Mutating a nanobody against a Bacillales transcriptional repressor

The target was a transcriptional repressor from Bacillales, or possibly one domain of it.

Target sequence: MMMNMAPVPDQYMDQLKARMEQCGIRWTKQRAAIINIFVVKGVGLLTAEEVFLAAKRKLPKLGMATVYRTLELCVKVRLLRKIFNDRTARYCLCPFEMNGDIHSL

Starting nanobody: QVQLVESGGGLVQAGGSLRLSCAASGSSLRLAAVGWYRQAPGKQRELVAVILSFGLTKYADSVEGRSTISSDNAKNTVYLQLSSLKPEDTAVYYCNAKAYSSSSSLKLYDYWGQGTQVTVSS

In silico complex, binder last:
């Protein structure tokens, strides 16, 4: 049985697809599956291994190298944020910023 | 520090609509999520709707099809439009914002507003 992941509205995944393609990055089945893990989770942090295990349930041939490359690519285009603590990188959906004094870090 | 102020609650007849507003202010507004929760007397606080980056929204089953969460990031405000209101929607509605710590990066902080009362009469 595949992991029970709630479906995501097509409109939202289409917006993510458009964002990646605007950056010259091809939208693939593997990349969509990996990104969907974060969309279903919503808030929270995942390691690359946790992402791999979750996505592999839908795509059994998925390799760990593909997960790492996709995560780093998503960070580069600011879809995901990488948070590095101690020896472990974790990833989450990039936070949105509201206007105000948020740029005065 | 994030401060949240809700408004737009009140008394409404069943079948009516309300728009709740949550105005956010503070020195750092890098938010993982902004959401609405509600708590009816004698019940646990429950999620109503949440909005994340890139327009991702999620709704509780009880309000799906009858609610819309949206943001106006220029005004630092998140809205919850409720329609086809039922007496069971009567509750205090709370705005919540989740933010990652800037120092450690692993800790999520929850910020809560004071709440706004919604009362739906039959």
């Amino acid at each position: 049985m595949m992991m029970n992941m709630a479906p995501v509205p097509d409109q939202y995944m289409d917006q993510l697809k458009a964002r990646m393609e605007q950056c010259g990055i091809r939208w693939t089945k593997q990349r969509a599956a990996i990104i969907n893990i974060f969309v279903v989770k919503g808030v929270g942090l995942l390691t690359a291994e946790e992402v791999f295990l979750a996505a592999k349930r839908k795509l059994p041939k998925l390799g760990m190298a593909t997960v790492y490359r996709t995560l780093e690519l998503c960070v580069k285009v600011r879809l995901l944020r990488k948070i590095f603590n101690d020896r472990t990188a974790r990833y989450c959906l990039c936070p949105f910023e509201m206007n105000g004094d948020i740029h005065s870090l | 520090q994030v401060q949240l102020v809700e408004s737009g609650g009140g008394l409404v007849q069943a079948g009516g609509s309300l728009r709740l507003s949550c105005a956010a202010s503070g020195s750092s507004l890098r938010l993982a999520a902004v959401g609405w929760y509600r708590q009816a007397p004698g019940k646990q606080r429950e999620l109503v709707a949440v909005i994340l980056s890139f327009g991702l929204t999620k709704y509780a089953d009880s309000v799906e099809g009858r609610s819309t969460i949206s943001s106006d990031n220029a005004k630092n405000t998140v809205y919850l439009q409720l329609s086809s209101l039922k007496p069971e929607d009567t509750a205090v509605y709370y705005c919540n914002a989740k933010a990652y710590s800037s120092s450690s990066s692993l800790k999520l902080y929850d910020y809560w507003g004071q709440g706004t009362q919604v009362t739906v009469s039959s």

Every structure and binding effect described here was predicted by computation, not measured.

The first mutant changed the nanobody from L to N at position 29, L to I at 31 and I to L at 51. In CDR1, L29 and L31 had formed backbone hydrogen bonds with target M98 and F96 respectively, while I51 in CDR2 grazed F96. The combination was predicted to be strongly deleterious. No reliable complex emerged, perhaps because the new side chains disturbed that backbone pairing.

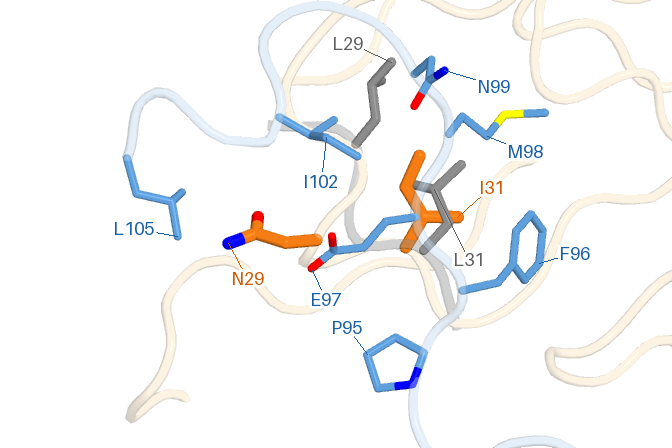
L to N at 29 and L to I at 31 near target F96 and M98, with old side chains gray, new ones orange and target residues blue. Here and below, any dashes link polar atoms that lie close in one sampled model; the text goes by what most predictions agree on, which may be fewer bonds.

The next mutant carried G to F at position 26, S to P at 27 and F to S at 54. Neither CDR1 residue had made lasting contact, but F54 in CDR2 lay among target Y12, L16, R19, L79 and C94. The predicted effect was severely deleterious, leaving the binding mode uncertain. Serine may have been too polar for this largely hydrophobic patch, or CDR1 may have been distorted.

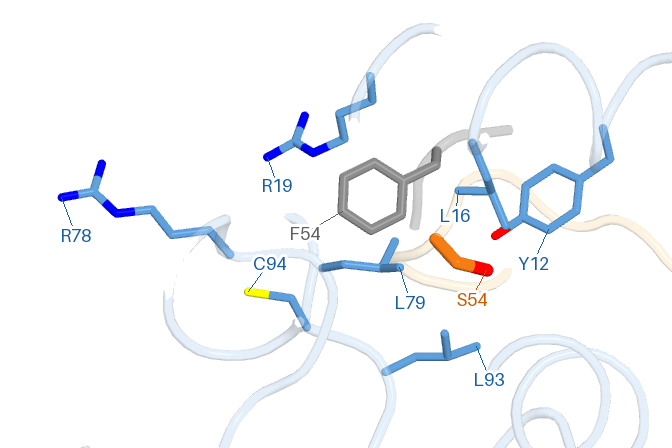
F to S at 54, with target Y12, L16, R19 and L79.

F to V at position 54 was then combined with L to M at 106 and L to E at 108. F54 had occupied the hydrophobic patch, while in CDR3, L106 touched target L45, N85 and R90, and L108 touched V43. This mutant was predicted to be beneficial and replaced the starting design as the current lead.

The nanobody shifted. V54 settled against target L79 and L93, its backbone hydrogen bonding to R19, while E108 still met target V43 and M106 only brushed L45. Nanobody L52, S53 and L56 gained contact with target V39, P95 and L16 respectively. A closer CDR2 fit may have outweighed losing the backbone bond of L29 and a salt bridge from R30 to target E97, though no single mutation could be credited.

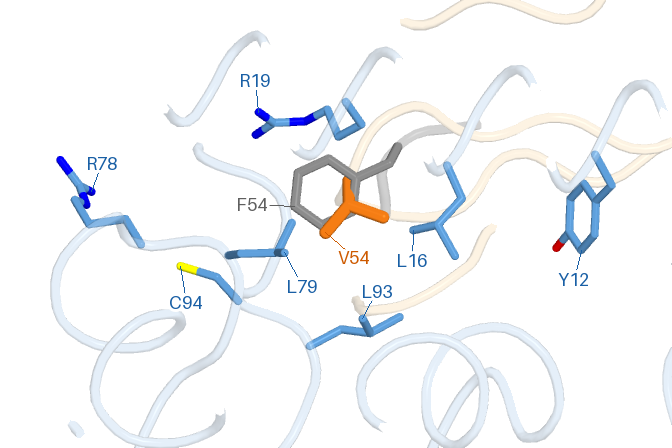
F to V at 54, with target R19, L79 and L93.

The current lead next received S to L at position 53, Y to K at 100 and E to D at 108. S53 had hydrogen bonded to the backbone of target C94 beside P95 and F96. In CDR3, Y100 rested on target L45 and C92, and E108 on V43. These mutations were predicted to be highly deleterious. No convincing interface formed, plausibly because leucine could not supply serine's hydrogen bond and lysine replaced an aromatic surface with a charge.

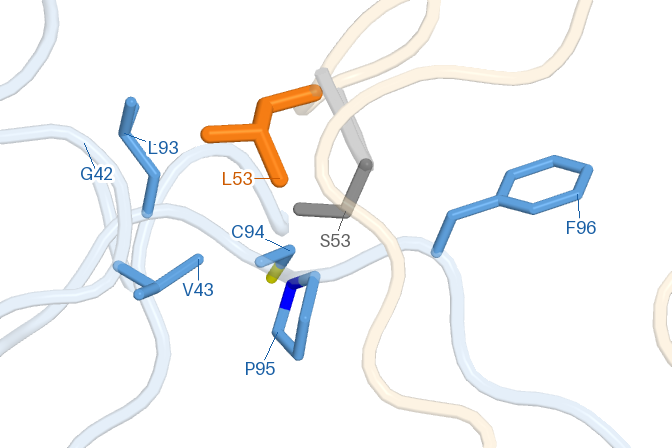
S to L at 53, with target C94, P95 and F96.

Another mutant had L to Q at position 56, K to L at 98 and M to D at 106. L56 had nestled among the target's helical residues Y12, Q15, L16, R19 and V39, while K98 touched target V43 and M106 skimmed L45. It was predicted to be strongly deleterious and could not be placed reliably. Polar glutamine may have been a poor substitute for so enclosed a leucine.

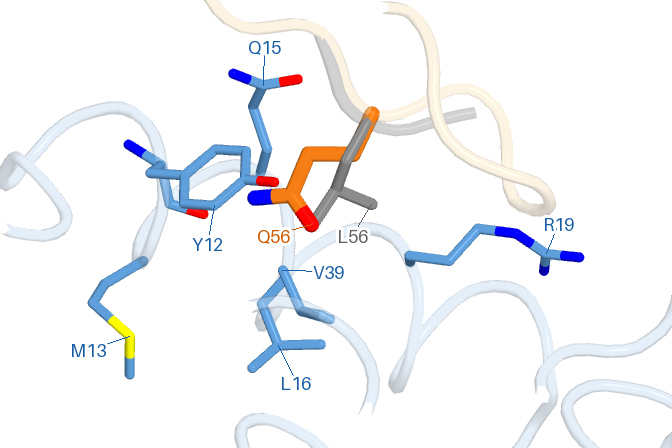
L to Q at 56, with target Y12, L16 and V39.

S to H at position 27 came with L to Y at 56 and Y to T at 100. S27 had no stable partner, L56 sat against the target's helices, and Y100 covered target L45 and C92. A sharply deleterious effect was predicted, with no dependable structure. Tyrosine was possibly too bulky at 56, and threonine too short at 100.

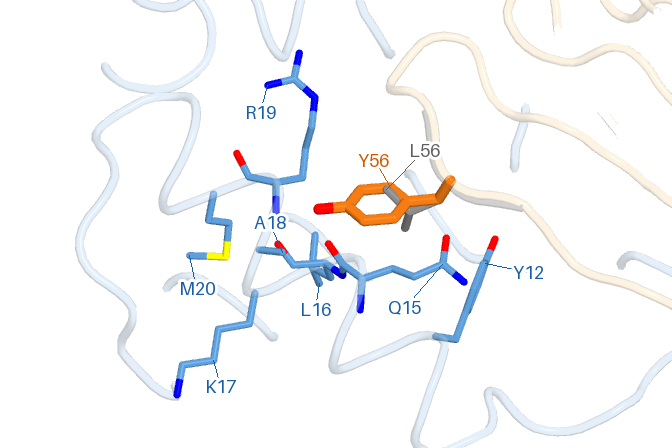
L to Y at 56, with target Y12, Q15, L16 and R19.

Next came R to K at position 30, L to G at 52 and S to G at 101. R30 had been near the similarly charged target R81, L52 touched target Y12 and V39, and S101 lacked a steady contact. The mutant was predicted to be deleterious. K30 preserved the charge conflict, and G52 merely grazed target F96. Despite some new contacts, including one with target L93, S53 lost its hold on C94, P95 and F96, suggesting that leucine had helped position its neighbor.

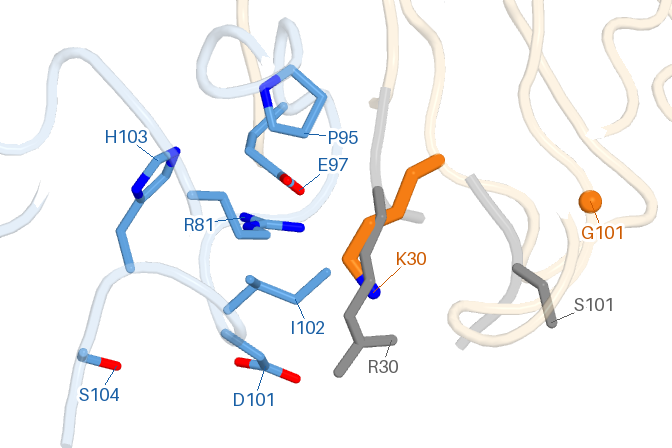
R to K at 30 and S to G at 101, with target R81, P95 and E97.

The following mutant introduced R to Y at position 30, L to Y at 31 and M to Y at 106. R30 had faced target R81, L31 paired with the backbone of target F96, and M106 lightly touched target L45. Together they were predicted to be very deleterious. The complex was poorly defined, perhaps because adjacent rings crowded CDR1.

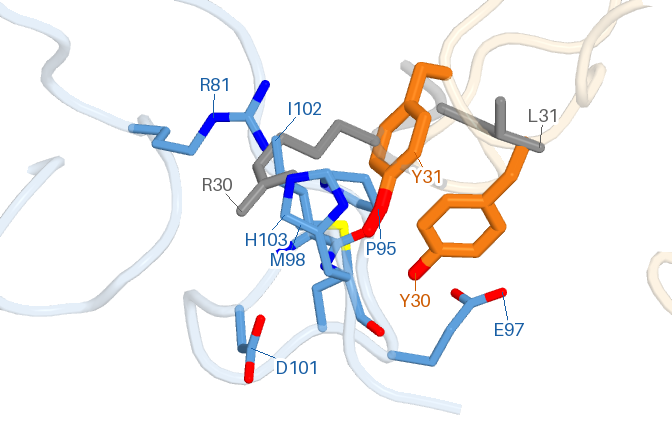
R to Y at 30 and L to Y at 31, with target R81, P95 and M98.

S to Y at position 53 was tried with V to I at 54 and S to R at 105. S53 had fitted against target C94, P95 and F96, V54 met target L79 and L93, and S105 had no regular partner. The prediction was strongly deleterious, without a credible binding mode. A large ring may not have fitted where serine approached the target's backbone.

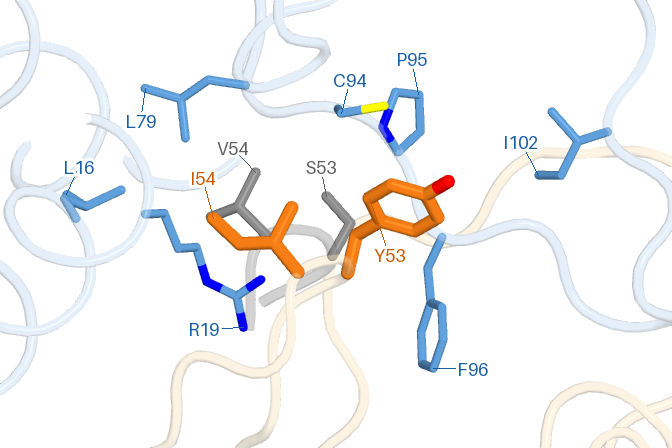
S to Y at 53 and V to I at 54, with target L79, C94 and F96.

A further mutant combined L to S at position 31, K to G at 98 and K to P at 107. L31 had bonded to the backbone of target F96, K98 leaned on target V43, and K107 made no persistent contact. This was predicted to be severely deleterious. No trustworthy complex resulted, and glycine and proline may have reshaped CDR3.

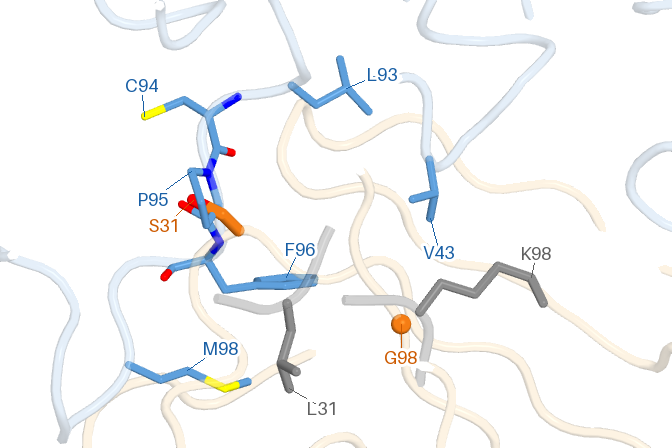
L to S at 31 and K to G at 98, with target V43 and F96.

Then came R to I at position 30, A to Y at 32 and V to M at 50. R30 had neighbored target R81, A32 brushed target G42, V43, L93 and F96, and V50 had no steady contact. The set was predicted to be highly deleterious, leaving the nanobody's placement unresolved. The space around alanine was possibly too tight for tyrosine.

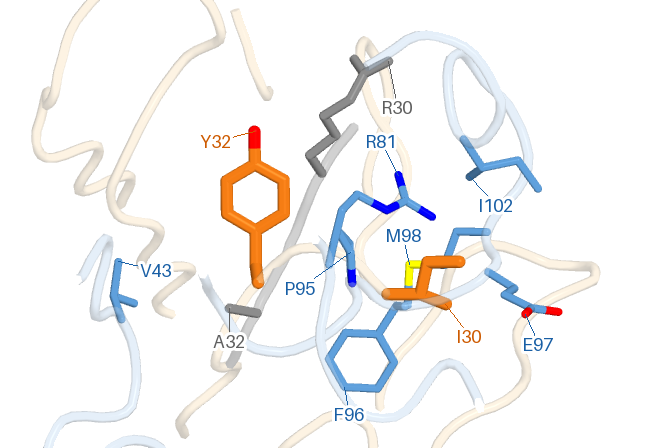
R to I at 30 and A to Y at 32, with target V43, R81 and F96.

The next mutant changed V to I at positions 34, 50 and 54. V34 in CDR1 had touched target F96, V50 in CDR2 lacked a partner, and V54 lay on target L79 and L93. Predicted to be beneficial, it became the current lead.

I34 and I54 kept their predecessors' contacts, and I50 just reached target Y12. Nanobody Y100 gained target I83 and P95, while N76 lost its packing against target N99. Slightly larger hydrophobic side chains may have filled space better, but the contacts did not single out a cause. The presence of I54 also suggested that its earlier failure owed more to the accompanying mutations.

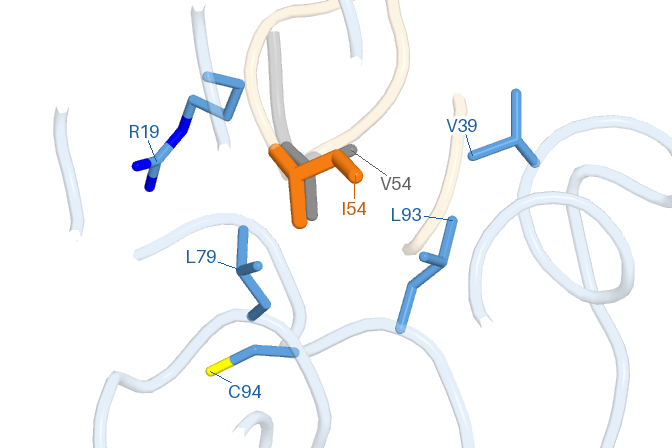
V to I at 54, with target R19, L79 and L93.

On this background, S to R at position 53 joined I to V at 54 and L to I at 56. S53 had bonded to target C94, I54 touched target L79 and L93, and L56 lay against the helices. A strongly deleterious result was predicted, with no reliable interface. Since valine had already served at 54, the long arginine or the altered branching at 56 seemed likelier causes.

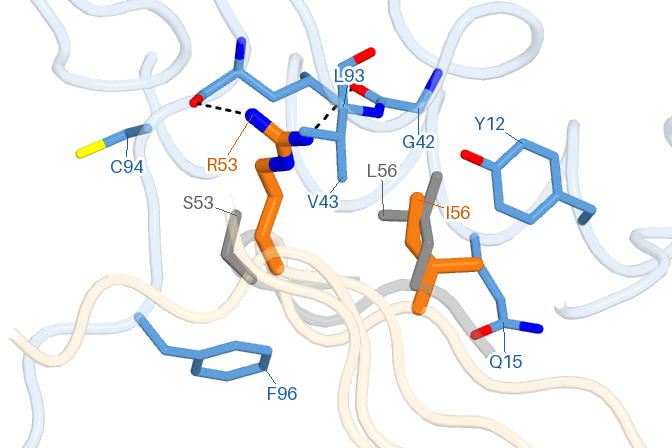
S to R at 53 and L to I at 56, with target Y12, Q15, C94 and F96.

Another mutant carried S to T at position 27, L to F at 52 and S to V at 53. S27 had no lasting contact, L52 met target Y12, V39 and L93, and S53 held the backbone of target C94. It was predicted to be markedly deleterious and gave no convincing complex. Crowding at 52 or loss of the hydroxyl at 53 could have been responsible.

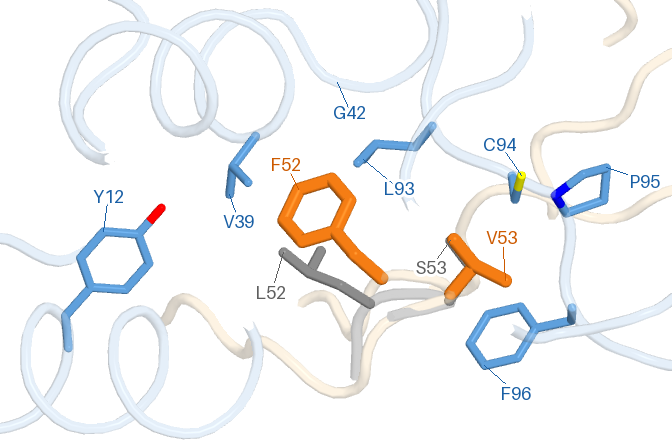
L to F at 52 and S to V at 53, with target Y12, V39, L93 and C94.

R to I at position 30 was combined with T to Q at 57 and K to T at 58. R30 had sat near target R81. In CDR2, T57 hydrogen bonded to target Q15 through both backbone and side chain, and K58 lay along target V8, Q11 and Y12. The predicted effect was deleterious.

I30 reached target C92 and P95, and T58 hydrogen bonded to target Q11, but Q57 retained only the backbone bond. Nanobody Y100 and M106 also lost target I83, and Y100 lost P95. These losses may have outweighed relief of the charge conflict.

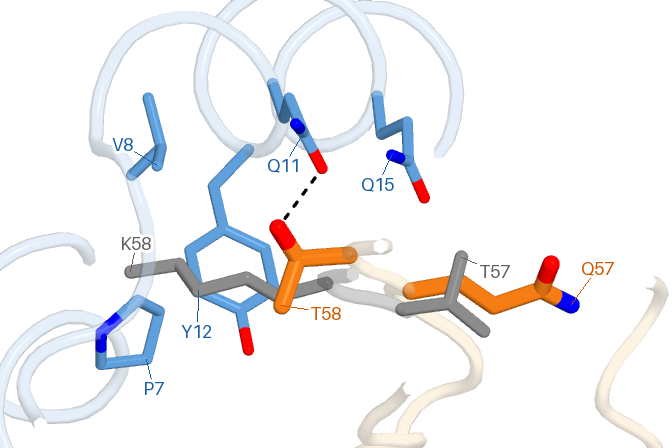
T to Q at 57 and K to T at 58, with target Q11, Y12 and Q15.

L to F at position 52 was tested alongside I to D at 54 and S to L at 102. L52 had contacted target Y12, V39 and L93, I54 rested on target L79 and L93, and S102 had no stable partner. The mutant was predicted to be strongly deleterious. Its binding mode was unclear, but burying a charge against leucines was probably costly, and phenylalanine may have added crowding.

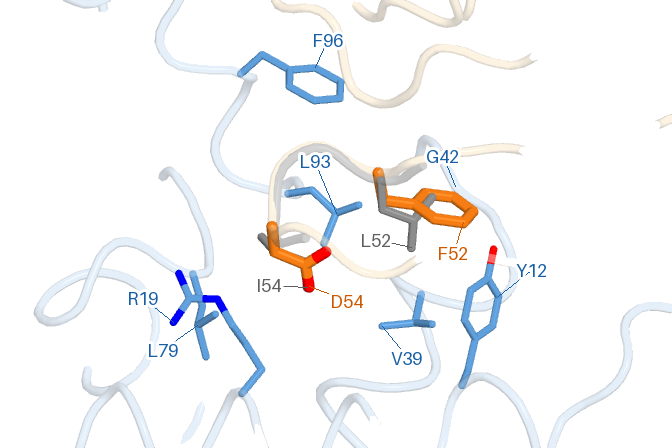
L to F at 52 and I to D at 54, with target Y12, V39, L79 and L93.

The best design overall was therefore the mutant with three new isoleucines, predicted to be far better than the start, with a moderately confident interface. It carried V to I at positions 34 and 50, F to I at 54, L to M at 106 and L to E at 108.

Final nanobody: QVQLVESGGGLVQAGGSLRLSCAASGSSLRLAAIGWYRQAPGKQRELVAIILSIGLTKYADSVEGRSTISSDNAKNTVYLQLSSLKPEDTAVYYCNAKAYSSSSSMKEYDYWGQGTQVTVSS

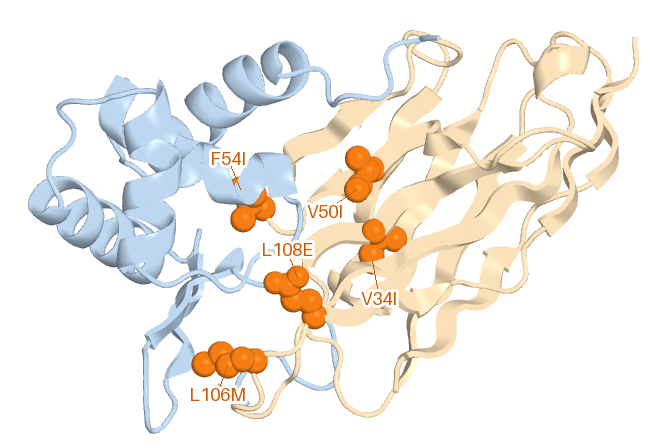
The final complex, with the target pale blue, the nanobody pale orange and side chains that differ from the start as orange spheres.

The predictions favored an interface centered on CDR2, with medium-sized aliphatic side chains against the target's hydrophobic surface. These were leucine at 52 on target Y12, V39 and L93, isoleucine or valine at 54 on target L79 and L93, and leucine at 56 against the helices. They also favored small hydrogen bonding residues, with serine at 53 for the backbone of target C94 and threonine at 57 for target Q15. Around this core, nanobody L31 and I34 held target F96, a small A32 joined K98 and E108 at target V43, and aromatic Y100 covered target L45, I83, C92 and P95.

The predictions disfavored mutants that enlarged 32 or 53, put glycine or a ring at 52, made 54 polar or charged, or replaced L31, L56, K98 or Y100. Because mutations always came in groups, each of these preferences remained an inference, but together they pointed to conservative adjustments in hydrophobic size that preserved the central hydrogen bonds.